Engineer: The target is a ubiquitin-like domain-containing protein from Bdelloidea: MLTYPKQINLTVIRKSDGKTMRLHVPEYVTVHYLKTQLKQSFHSNNDKFHLYYKGKHIRSRHLLKYYGISNEANNIQIILK

The starting antibody Fv, numbered sequentially along each chain, heavy (H:) and light (L:), is: VH: QVQLVQSGAEVKKPGSSVKVSCKASGYSLDEFDTNWVRQAPGQGLEYLGIIIPMIDFTNYNEKFKGRVTITADKSTSTAYMELSSLRSEDTAVYYCARKALIINLDGDGVFVWGQGTMVTVSS VL: DVVMTQSPLSLPVTLGQPASISCRSSQSLQDSFGINRLYWFQQRPGQSPRRLIYQASNRDSGVPDRFSGSGSGTDFTLKISRVEAEDVGVYYCMQLLFLPFTFGQGTKLEIK

Folding the sequences together gives this model.
Amino acid sequence: MLTYPKQINLTVIRKSDGKTMRLHVPEYVTVHYLKTQLKQSFHSNNDKFHLYYKGKHIRSRHLLKYYGISNEANNIQIILK
Amino acid sequence: QVQLVQSGAEVKKPGSSVKVSCKASGYSLDEFDTNWVRQAPGQGLEYLGIIIPMIDFTNYNEKFKGRVTITADKSTSTAYMELSSLRSEDTAVYYCARKALIINLDGDGVFVWGQGTMVTVSS
Amino acid sequence: DVVMTQSPLSLPVTLGQPASISCRSSQSLQDSFGINRLYWFQQRPGQSPRRLIYQASNRDSGVPDRFSGSGSGTDFTLKISRVEAEDVGVYYCMQLLFLPFTFGQGTKLEIK
């Protein structure tokens, strides 16, 4: 592979208070990895939370790409609730 | 605060190889890339390459392709850079630098340098 | 490779006076969010590089406010409003958008 692994520009919106976080995320990560990082820096209150993309609950076991969350998608918004 | 600790200085003969290590205590390699940079005495910074251990990705500056190998050991959270067929012009301080894979674009992301490893190649 | 060109390469400055360092890239450094992936590092004599400015214009934690970064796309500037003795060292710009990542040649700042 000759190219740097593609990065995704995400906006995560916390439904409870409307706060946002803009992230630069490697395309190859799982939903689990994203949730782990969000627990550390955005939603650290130990409450269980779920992530949604285009209204669909995205499951920890899958890559972001499985849900079409990739470098080629525009305006990627993830809802945290 | 993240600190990167590199292996100690080395004196090498032309034609030999050197392997420099870079460790972050208490951190998983899967959270970072590791970049290798060198600086010859009195000279500027020169990029050697990168490893992203999560996906076993490496990329090397074409100038060094064939002589540089970058590897990682997840069990010890240590990355390595090996330079072979050493020449006197390879005398330099070798740095590792790590950047977090997920970066908050509305704030500061982690980007840290090791202390440097002096490699002297002399006949 | 993206070529990063700094000027000047040598910058003697009188204490208390401003300093300005230019960095130009051979390609735009803006990403899809419009963020410039351009960084400034300071290297004091005998030390590892230290990040000063991230994403073209944001000061790193602990960096004095006399340092500022500006610019967009291909043209970037680092300014020091009033040079102090501890500012002696070499300053590098670095682009982190395209592999291989690349540095400018460095600008050596000295007190004259």
């Amino acid at each position: 592979m000759l190219t740097y692994p593609k990065q995704i520009n995400l906006t995560v919106i916390r439904k409870s208070d409307g706060k946002t976080m803009r992230l630069h995320v490697p395309e190859y990560v799982t939903v689990h990895y994203l949730k782990t990082q969000l627990k550390q820096s955005f939603h650290s209150n130990n409450d269980k939370f779920h992530l949604y993309y285009k209204g669909k609950h995205i499951r920890s076991r899958h890559l972001l790409k499985y849900y079409g969350i990739s470098n080629e998608a525009n305006n990627i918004q993830i809802i945290l609730k | 605060q993240v600190q990167l600790v590199q292996s100690g200085a080395e004196v090498k003969k032309p034609g030999s190889s050197v392997k420099v290590s870079c460790k972050a205590s208490g951190y998983s390699l899967d959270e970072f890339d590791t970049n290798w940079v060198r600086q010859a005495p009195g000279q500027g910074l020169e990029y050697l390459g990168i490893i992203i251990p999560m996906i076993d990705f490496t990329n090397y500056n074409e100038k060094f392709k064939g002589r540089v190998t970058i590897t990682a050991d997840k069990s010890t959270s240590t990355a390595y850079m090996e330079l072979s067929s050493l020449r006197s012009e390879d005398t330099a301080v070798y740095y590792c630098a790590r950047k977090a894979l997920i970066i908050n674009l509305d704030g500061d992301g982690v980007f840290v340098w090791g202390q440097g490893t002096m490699v002297t190649v002399s006949s | 490779d993206v070529v990063m060109t700094q000027s000047p390469l040598s910058l003697p400055v009188t204490l208390g006076q401003p300093a300005s360092i230019s960095c130009r890239s051979s390609q735009s450094l803006q990403d899809s969010f419009g963020i410039n992936r351009l960084y400034w590092f300071q290297q004091r004599p005998g030390q590892s590089p230290r990040r000063l400015i991230y994403q073209a214009s944001n000061r790193d934690s602990g960096v004095p406010d006399r340092f500022s970064g500006s610019g967009s796309g291909t043209d970037f500037t680092l300014k020091i409003s009033r040079v102090e003795a501890e500012d002696v060292g070499v300053y590098y710009c670095m682009q982190l958008l395209f592999l291989p990542f690349t540095f400018g040649q460095g600008t050596k700042l000295e007190i004259k």

Analyst: All structures and binding changes here are computed predictions, not measurements.

Engineer: Would the antibody bind better or worse after H:p.Ala100Asn?

Analyst: Better, by prediction. Neither residue at this CDR-H3 position contacts the target steadily, but H:Asn104 gains packing against target Leu23, so the effect may be indirect, through loop shape. This design becomes the parent, the basis for further edits.

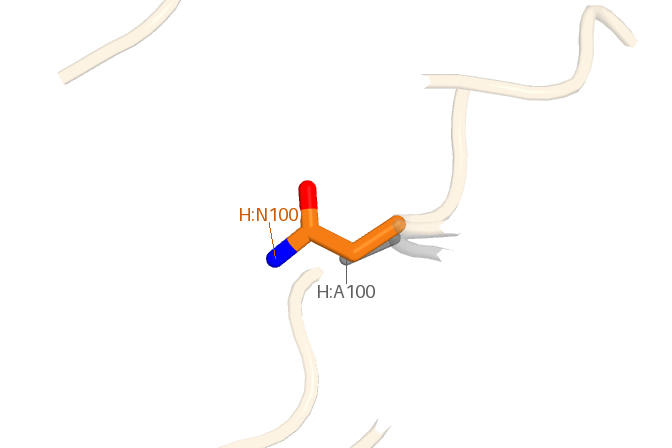
H:p.Ala100Asn, with the old side chain gray and the new orange; target residues, otherwise blue, are too distant to appear. Only one of the repeated predictions is pictured each time, with dashes for its possible hydrogen bonds; the text counts only contacts that most of the models share.

Engineer: Is H:p.Leu105Tyr tolerated without loss of affinity?

Analyst: No, predicted affinity falls sharply. In the parent, H:Leu105 pairs backbone to backbone with target Arg22 and lies against Arg22, Leu23 and His24. Tyrosine yields no reliable pose, so a poorer fit along this strand is only an inference. Leucine stays.

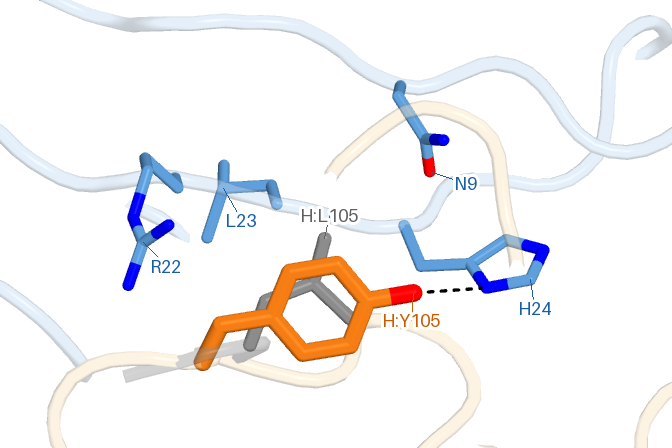
H:p.Leu105Tyr with target Asn9, Arg22, Leu23 and His24.

Engineer: How would you categorise H:p.Asp106Asn: affinity-enhancing, affinity-reducing or affinity-neutral?

Analyst: Affinity-reducing, as modelled. Asparagine keeps the hydrogen bond to target Arg22's backbone but loses aspartate's salt bridge and packing there. Contacts from H:Phe57 to target Leu2 and H:Leu105 to target Leu23 also go. The negative charge probably matters, and aspartate remains.

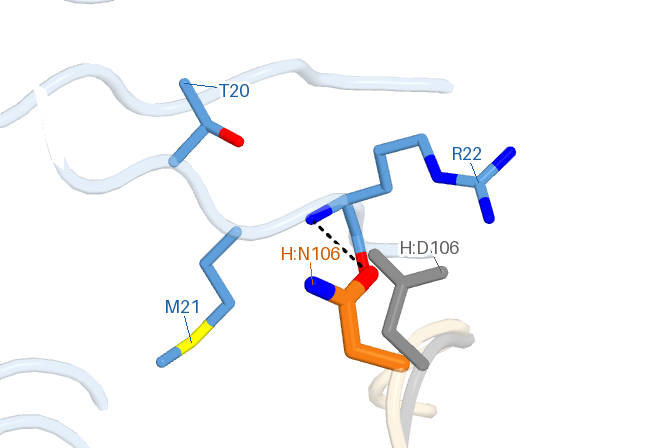
H:p.Asp106Asn with target Thr20, Met21 and Arg22.

Engineer: Does L:p.Ile35Tyr, in CDR-L1, weaken or strengthen binding?

Analyst: It weakens predicted binding. Isoleucine has no steady contact, whereas tyrosine reaches target His24. Around target Tyr33, a backbone hydrogen bond shifts from H:Asp30 to H:Glu31, and H:Leu101 adds packing. These contacts don't explain the decline. The edit is dropped.

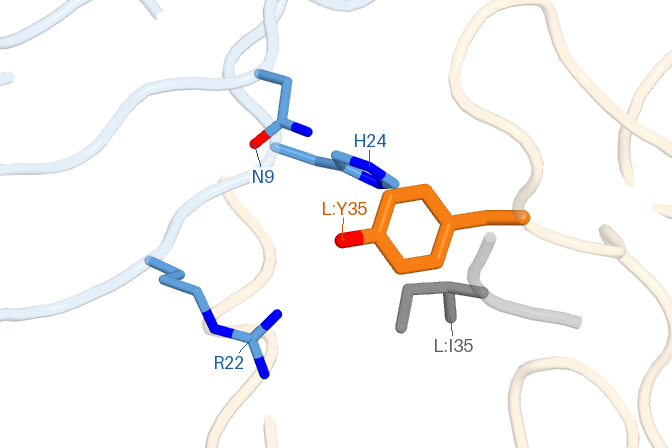
L:p.Ile35Tyr with target Asn9, Arg22 and His24.

Engineer: In which direction does L:p.Arg37Trp, in the same loop, push binding?

Analyst: Strongly upward, in the prediction. Arginine only grazes target His24 in the parent, while tryptophan rests against it, and a broad aromatic face plausibly suits the histidine ring. The gain comes although H:Phe57 and L:Leu99 stop packing against target Leu2 and H:Asp106 loses its hydrogen bond to target Arg22's backbone. The new parent carries this edit alongside H:p.Ala100Asn.

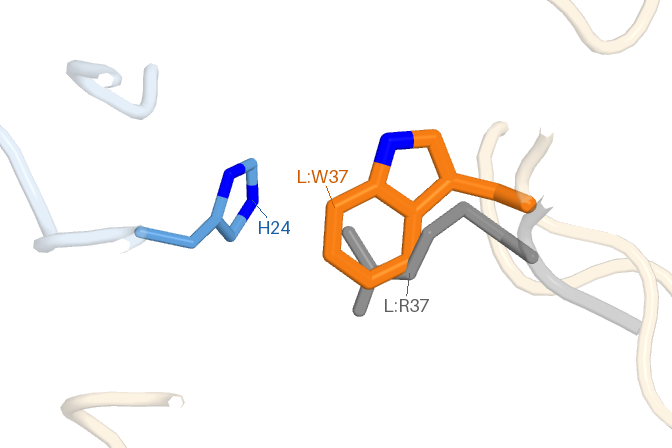
L:p.Arg37Trp with target His24.

Engineer: Would you expect H:p.Ile103Trp, in CDR-H3, to destabilise the complex?

Analyst: Yes, I'd expect considerable destabilisation. The backbone hydrogen bond with target His24 survives, but isoleucine's packing there is lost, and H:Met54 shifts from target Tyr28 to Val29. Tryptophan may be too bulky to fit against His24 from this position. The parent stands.

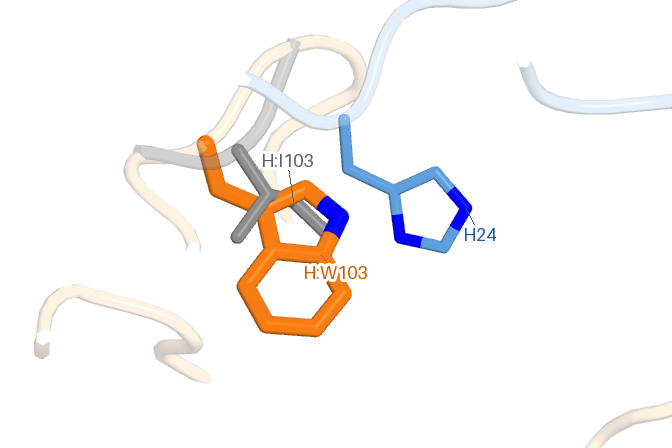
H:p.Ile103Trp with target His24.

Engineer: Would binding be better or worse after L:p.Phe101Ser, in CDR-L3?

Analyst: Worse, the prediction suggests. Phenylalanine sits against target Tyr4, which small, polar serine no longer engages. L:Gln27 picks up target Met1, and L:Leu99 picks up target Leu2 and Thr3, but these apparently cannot replace the aromatic contact. Phenylalanine is kept.

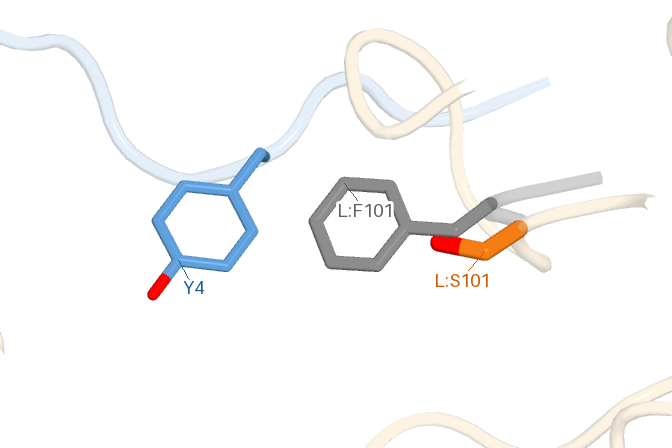
L:p.Phe101Ser with target Tyr4.

Engineer: Can the antibody tolerate H:p.Lys99Leu without losing affinity?

Analyst: No, a large loss is predicted. This CDR-H3 lysine hydrogen-bonds to target Tyr4, which leucine's side chain cannot do. That may be the cause, though the design's pose is too uncertain to tell. Lysine stays.

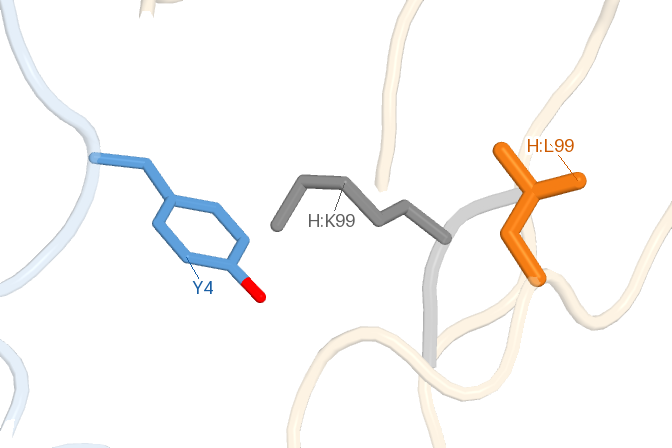
H:p.Lys99Leu with target Tyr4.

Engineer: Is H:p.Leu105Gln affinity-enhancing, affinity-reducing or affinity-neutral?

Analyst: Strongly affinity-reducing, as computed. Glutamine retains the backbone bond to target Arg22 and packing with Arg22 and His24. It even adds a hydrogen bond to His24, while the light chain gains contacts with target Met1, Leu2 and Gln7. But it loses target Leu23. With tyrosine also faring poorly, leucine's nonpolar, branched shape seems important, and it stays.

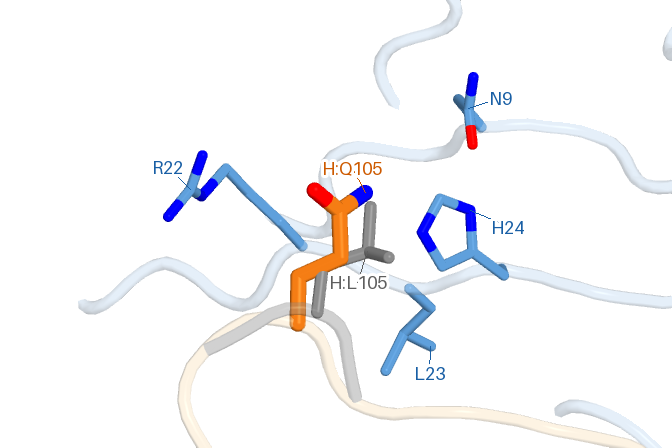
H:p.Leu105Gln with target Asn9, Arg22, Leu23 and His24.

Engineer: Next door, does H:p.Asn104Leu strengthen or weaken binding?

Analyst: It greatly weakens modelled binding. Asparagine touches target Met21 and Leu23, whereas leucine keeps only Met21. Although both partners are hydrophobic, asparagine may fit better or support the loop's conformation. The parent is unchanged.

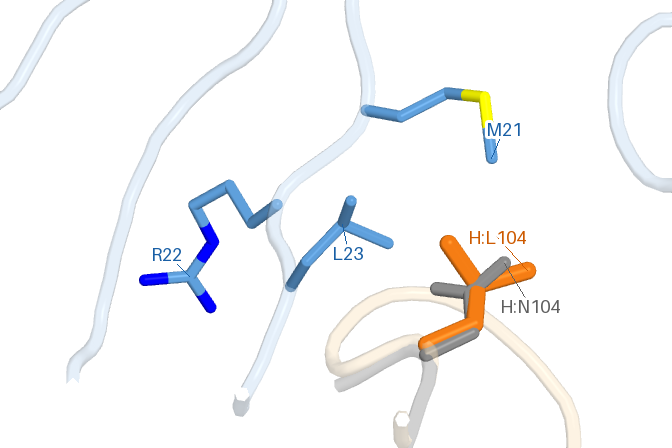
H:p.Asn104Leu with target Met21, Arg22 and Leu23.

Engineer: Which way does H:p.Ile50Phe, in CDR-H2, move binding?

Analyst: Predicted binding stays about where it is. Both side chains lean on target Tyr4, suggesting that either hydrophobic shape serves here. With no clear gain, the parent keeps isoleucine.

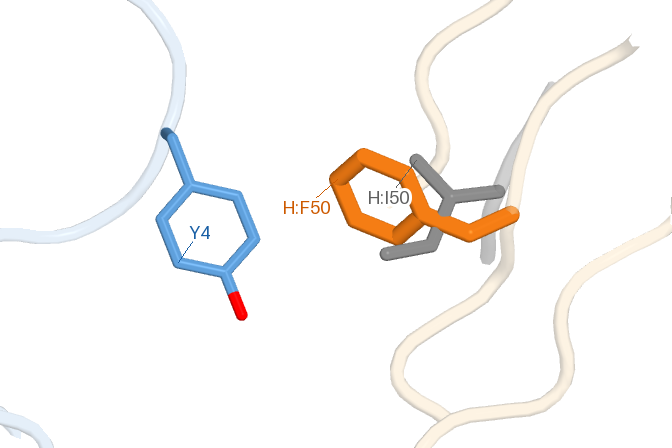
H:p.Ile50Phe with target Tyr4.

Engineer: Would you expect H:p.Leu101Pro to make the complex less stable?

Analyst: Yes, far less stable, by prediction. Proline keeps leucine's contact with target Pro26 and adds Tyr33, while CDR-H2 gains packing with target Leu2, Tyr28 and Val29. However, the backbone hydrogen bond between H:Asp30 and target Tyr33 disappears. Proline's constrained backbone may distort CDR-H3, and the edit is discarded.

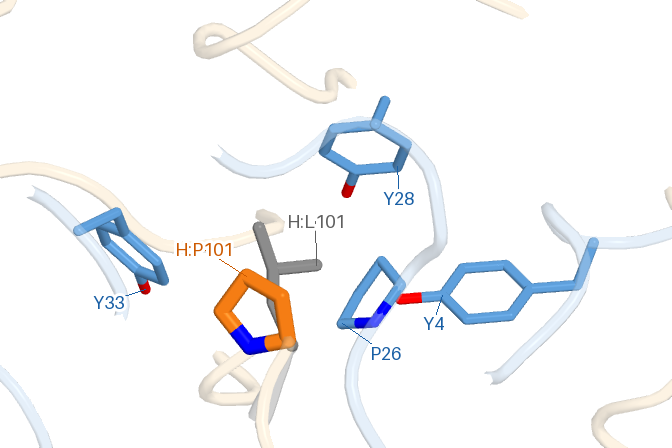
H:p.Leu101Pro with target Tyr4, Pro26, Tyr28 and Tyr33.

Engineer: Would the antibody bind better or worse with H:p.Met54Ile?

Analyst: Much worse, as modelled. This CDR-H2 methionine spans target Tyr28, in a loop, and Tyr33, in a helix. Isoleucine holds only Tyr33, probably because it lacks methionine's flexible reach. Methionine remains.

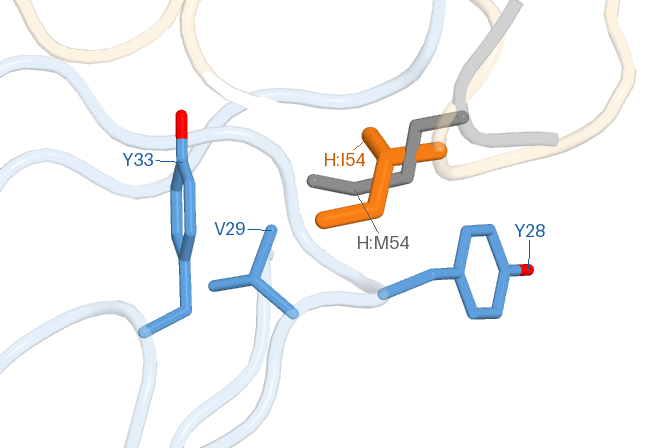
H:p.Met54Ile with target Tyr28, Val29 and Tyr33.

Engineer: Is H:p.Asp106Tyr tolerated with affinity intact?

Analyst: No, computed affinity drops steeply. The parent's aspartate packs against target Arg22 and forms a salt bridge with it. The tyrosine design has no dependable pose to inspect, but losing the charge is a plausible cause. It isn't carried forward.

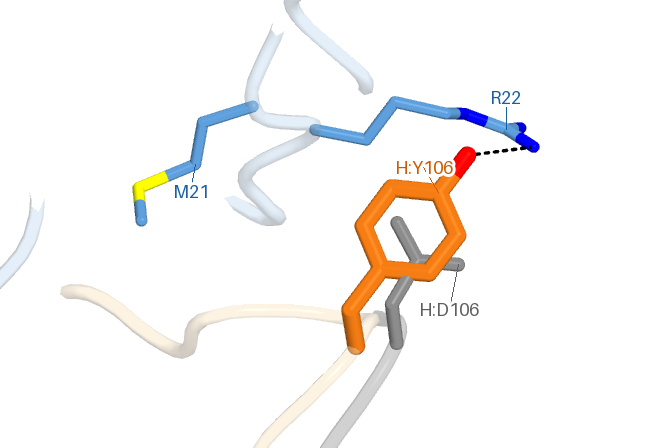
H:p.Asp106Tyr with target Met21 and Arg22.

Engineer: How would you classify H:p.Asp106Leu: enhancing, reducing or neutral for affinity?

Analyst: Strongly reducing, in the prediction. Leucine merely brushes target Arg22, with no salt bridge. Asparagine, tyrosine and leucine all remove the charge and all fare worse, which points to a preference for an acid. Aspartate stays.

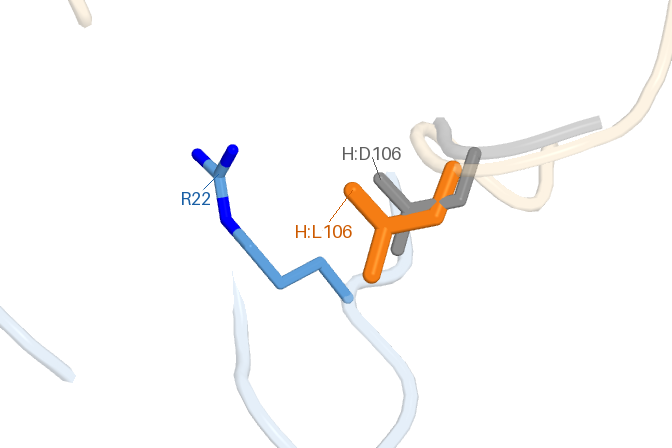
H:p.Asp106Leu with target Arg22.

Engineer: Which design comes out best overall?

Analyst: H:p.Ala100Asn/L:p.Arg37Trp, which is predicted to bind far better than the starting antibody, with moderate confidence in its modelled interface.

Its sequence is: VH: QVQLVQSGAEVKKPGSSVKVSCKASGYSLDEFDTNWVRQAPGQGLEYLGIIIPMIDFTNYNEKFKGRVTITADKSTSTAYMELSSLRSEDTAVYYCARKNLIINLDGDGVFVWGQGTMVTVSS VL: DVVMTQSPLSLPVTLGQPASISCRSSQSLQDSFGINWLYWFQQRPGQSPRRLIYQASNRDSGVPDRFSGSGSGTDFTLKISRVEAEDVGVYYCMQLLFLPFTFGQGTKLEIK

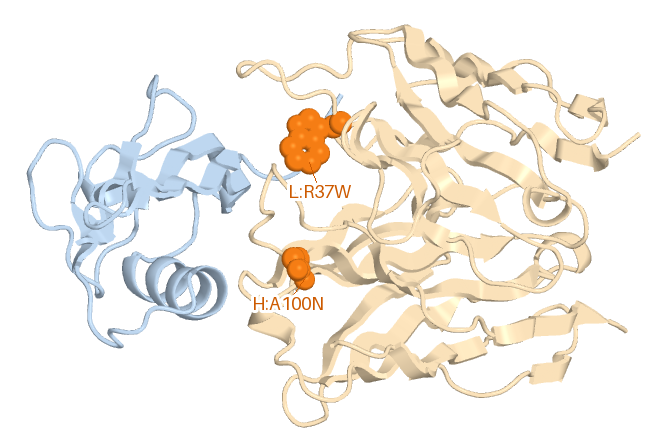
The whole final complex, with the target pale blue, the antibody pale orange and the side chains from H:p.Ala100Asn/L:p.Arg37Trp as orange spheres.

Engineer: What does this target want from a binder?

Analyst: The predictions favor a CDR-H3 that pairs with the target's strand, through backbone bonds from H:Ile103 to target His24 and H:Leu105 to target Arg22. Both positions prefer their branched aliphatic side chains to the replacements tried. Around them, the favored residues are H:Asn104 against target Met21 and Leu23, acidic H:Asp106 opposite target Arg22, and aromatic L:Trp37 on target His24, with H:Asn100 perhaps helping indirectly. Hydrophobic H:Ile102 bridges the target's strand and helix, though no edit tests it.

Target Tyr4 appears to want a hydrogen-bonding partner at H:Lys99 and a ring at L:Phe101, while H:Ile50 can also be phenylalanine. Target Tyr28 and Tyr33 favor the long, flexible H:Met54.

The predictions disfavor removing the charge at H:Lys99 or H:Asp106, putting large aromatics at H:Ile103 or H:Leu105, making H:Leu105 polar, and placing leucine at H:Asn104 or proline at H:Leu101. Extra contacts alone are a poor guide, since several designs gain them and still lose predicted affinity.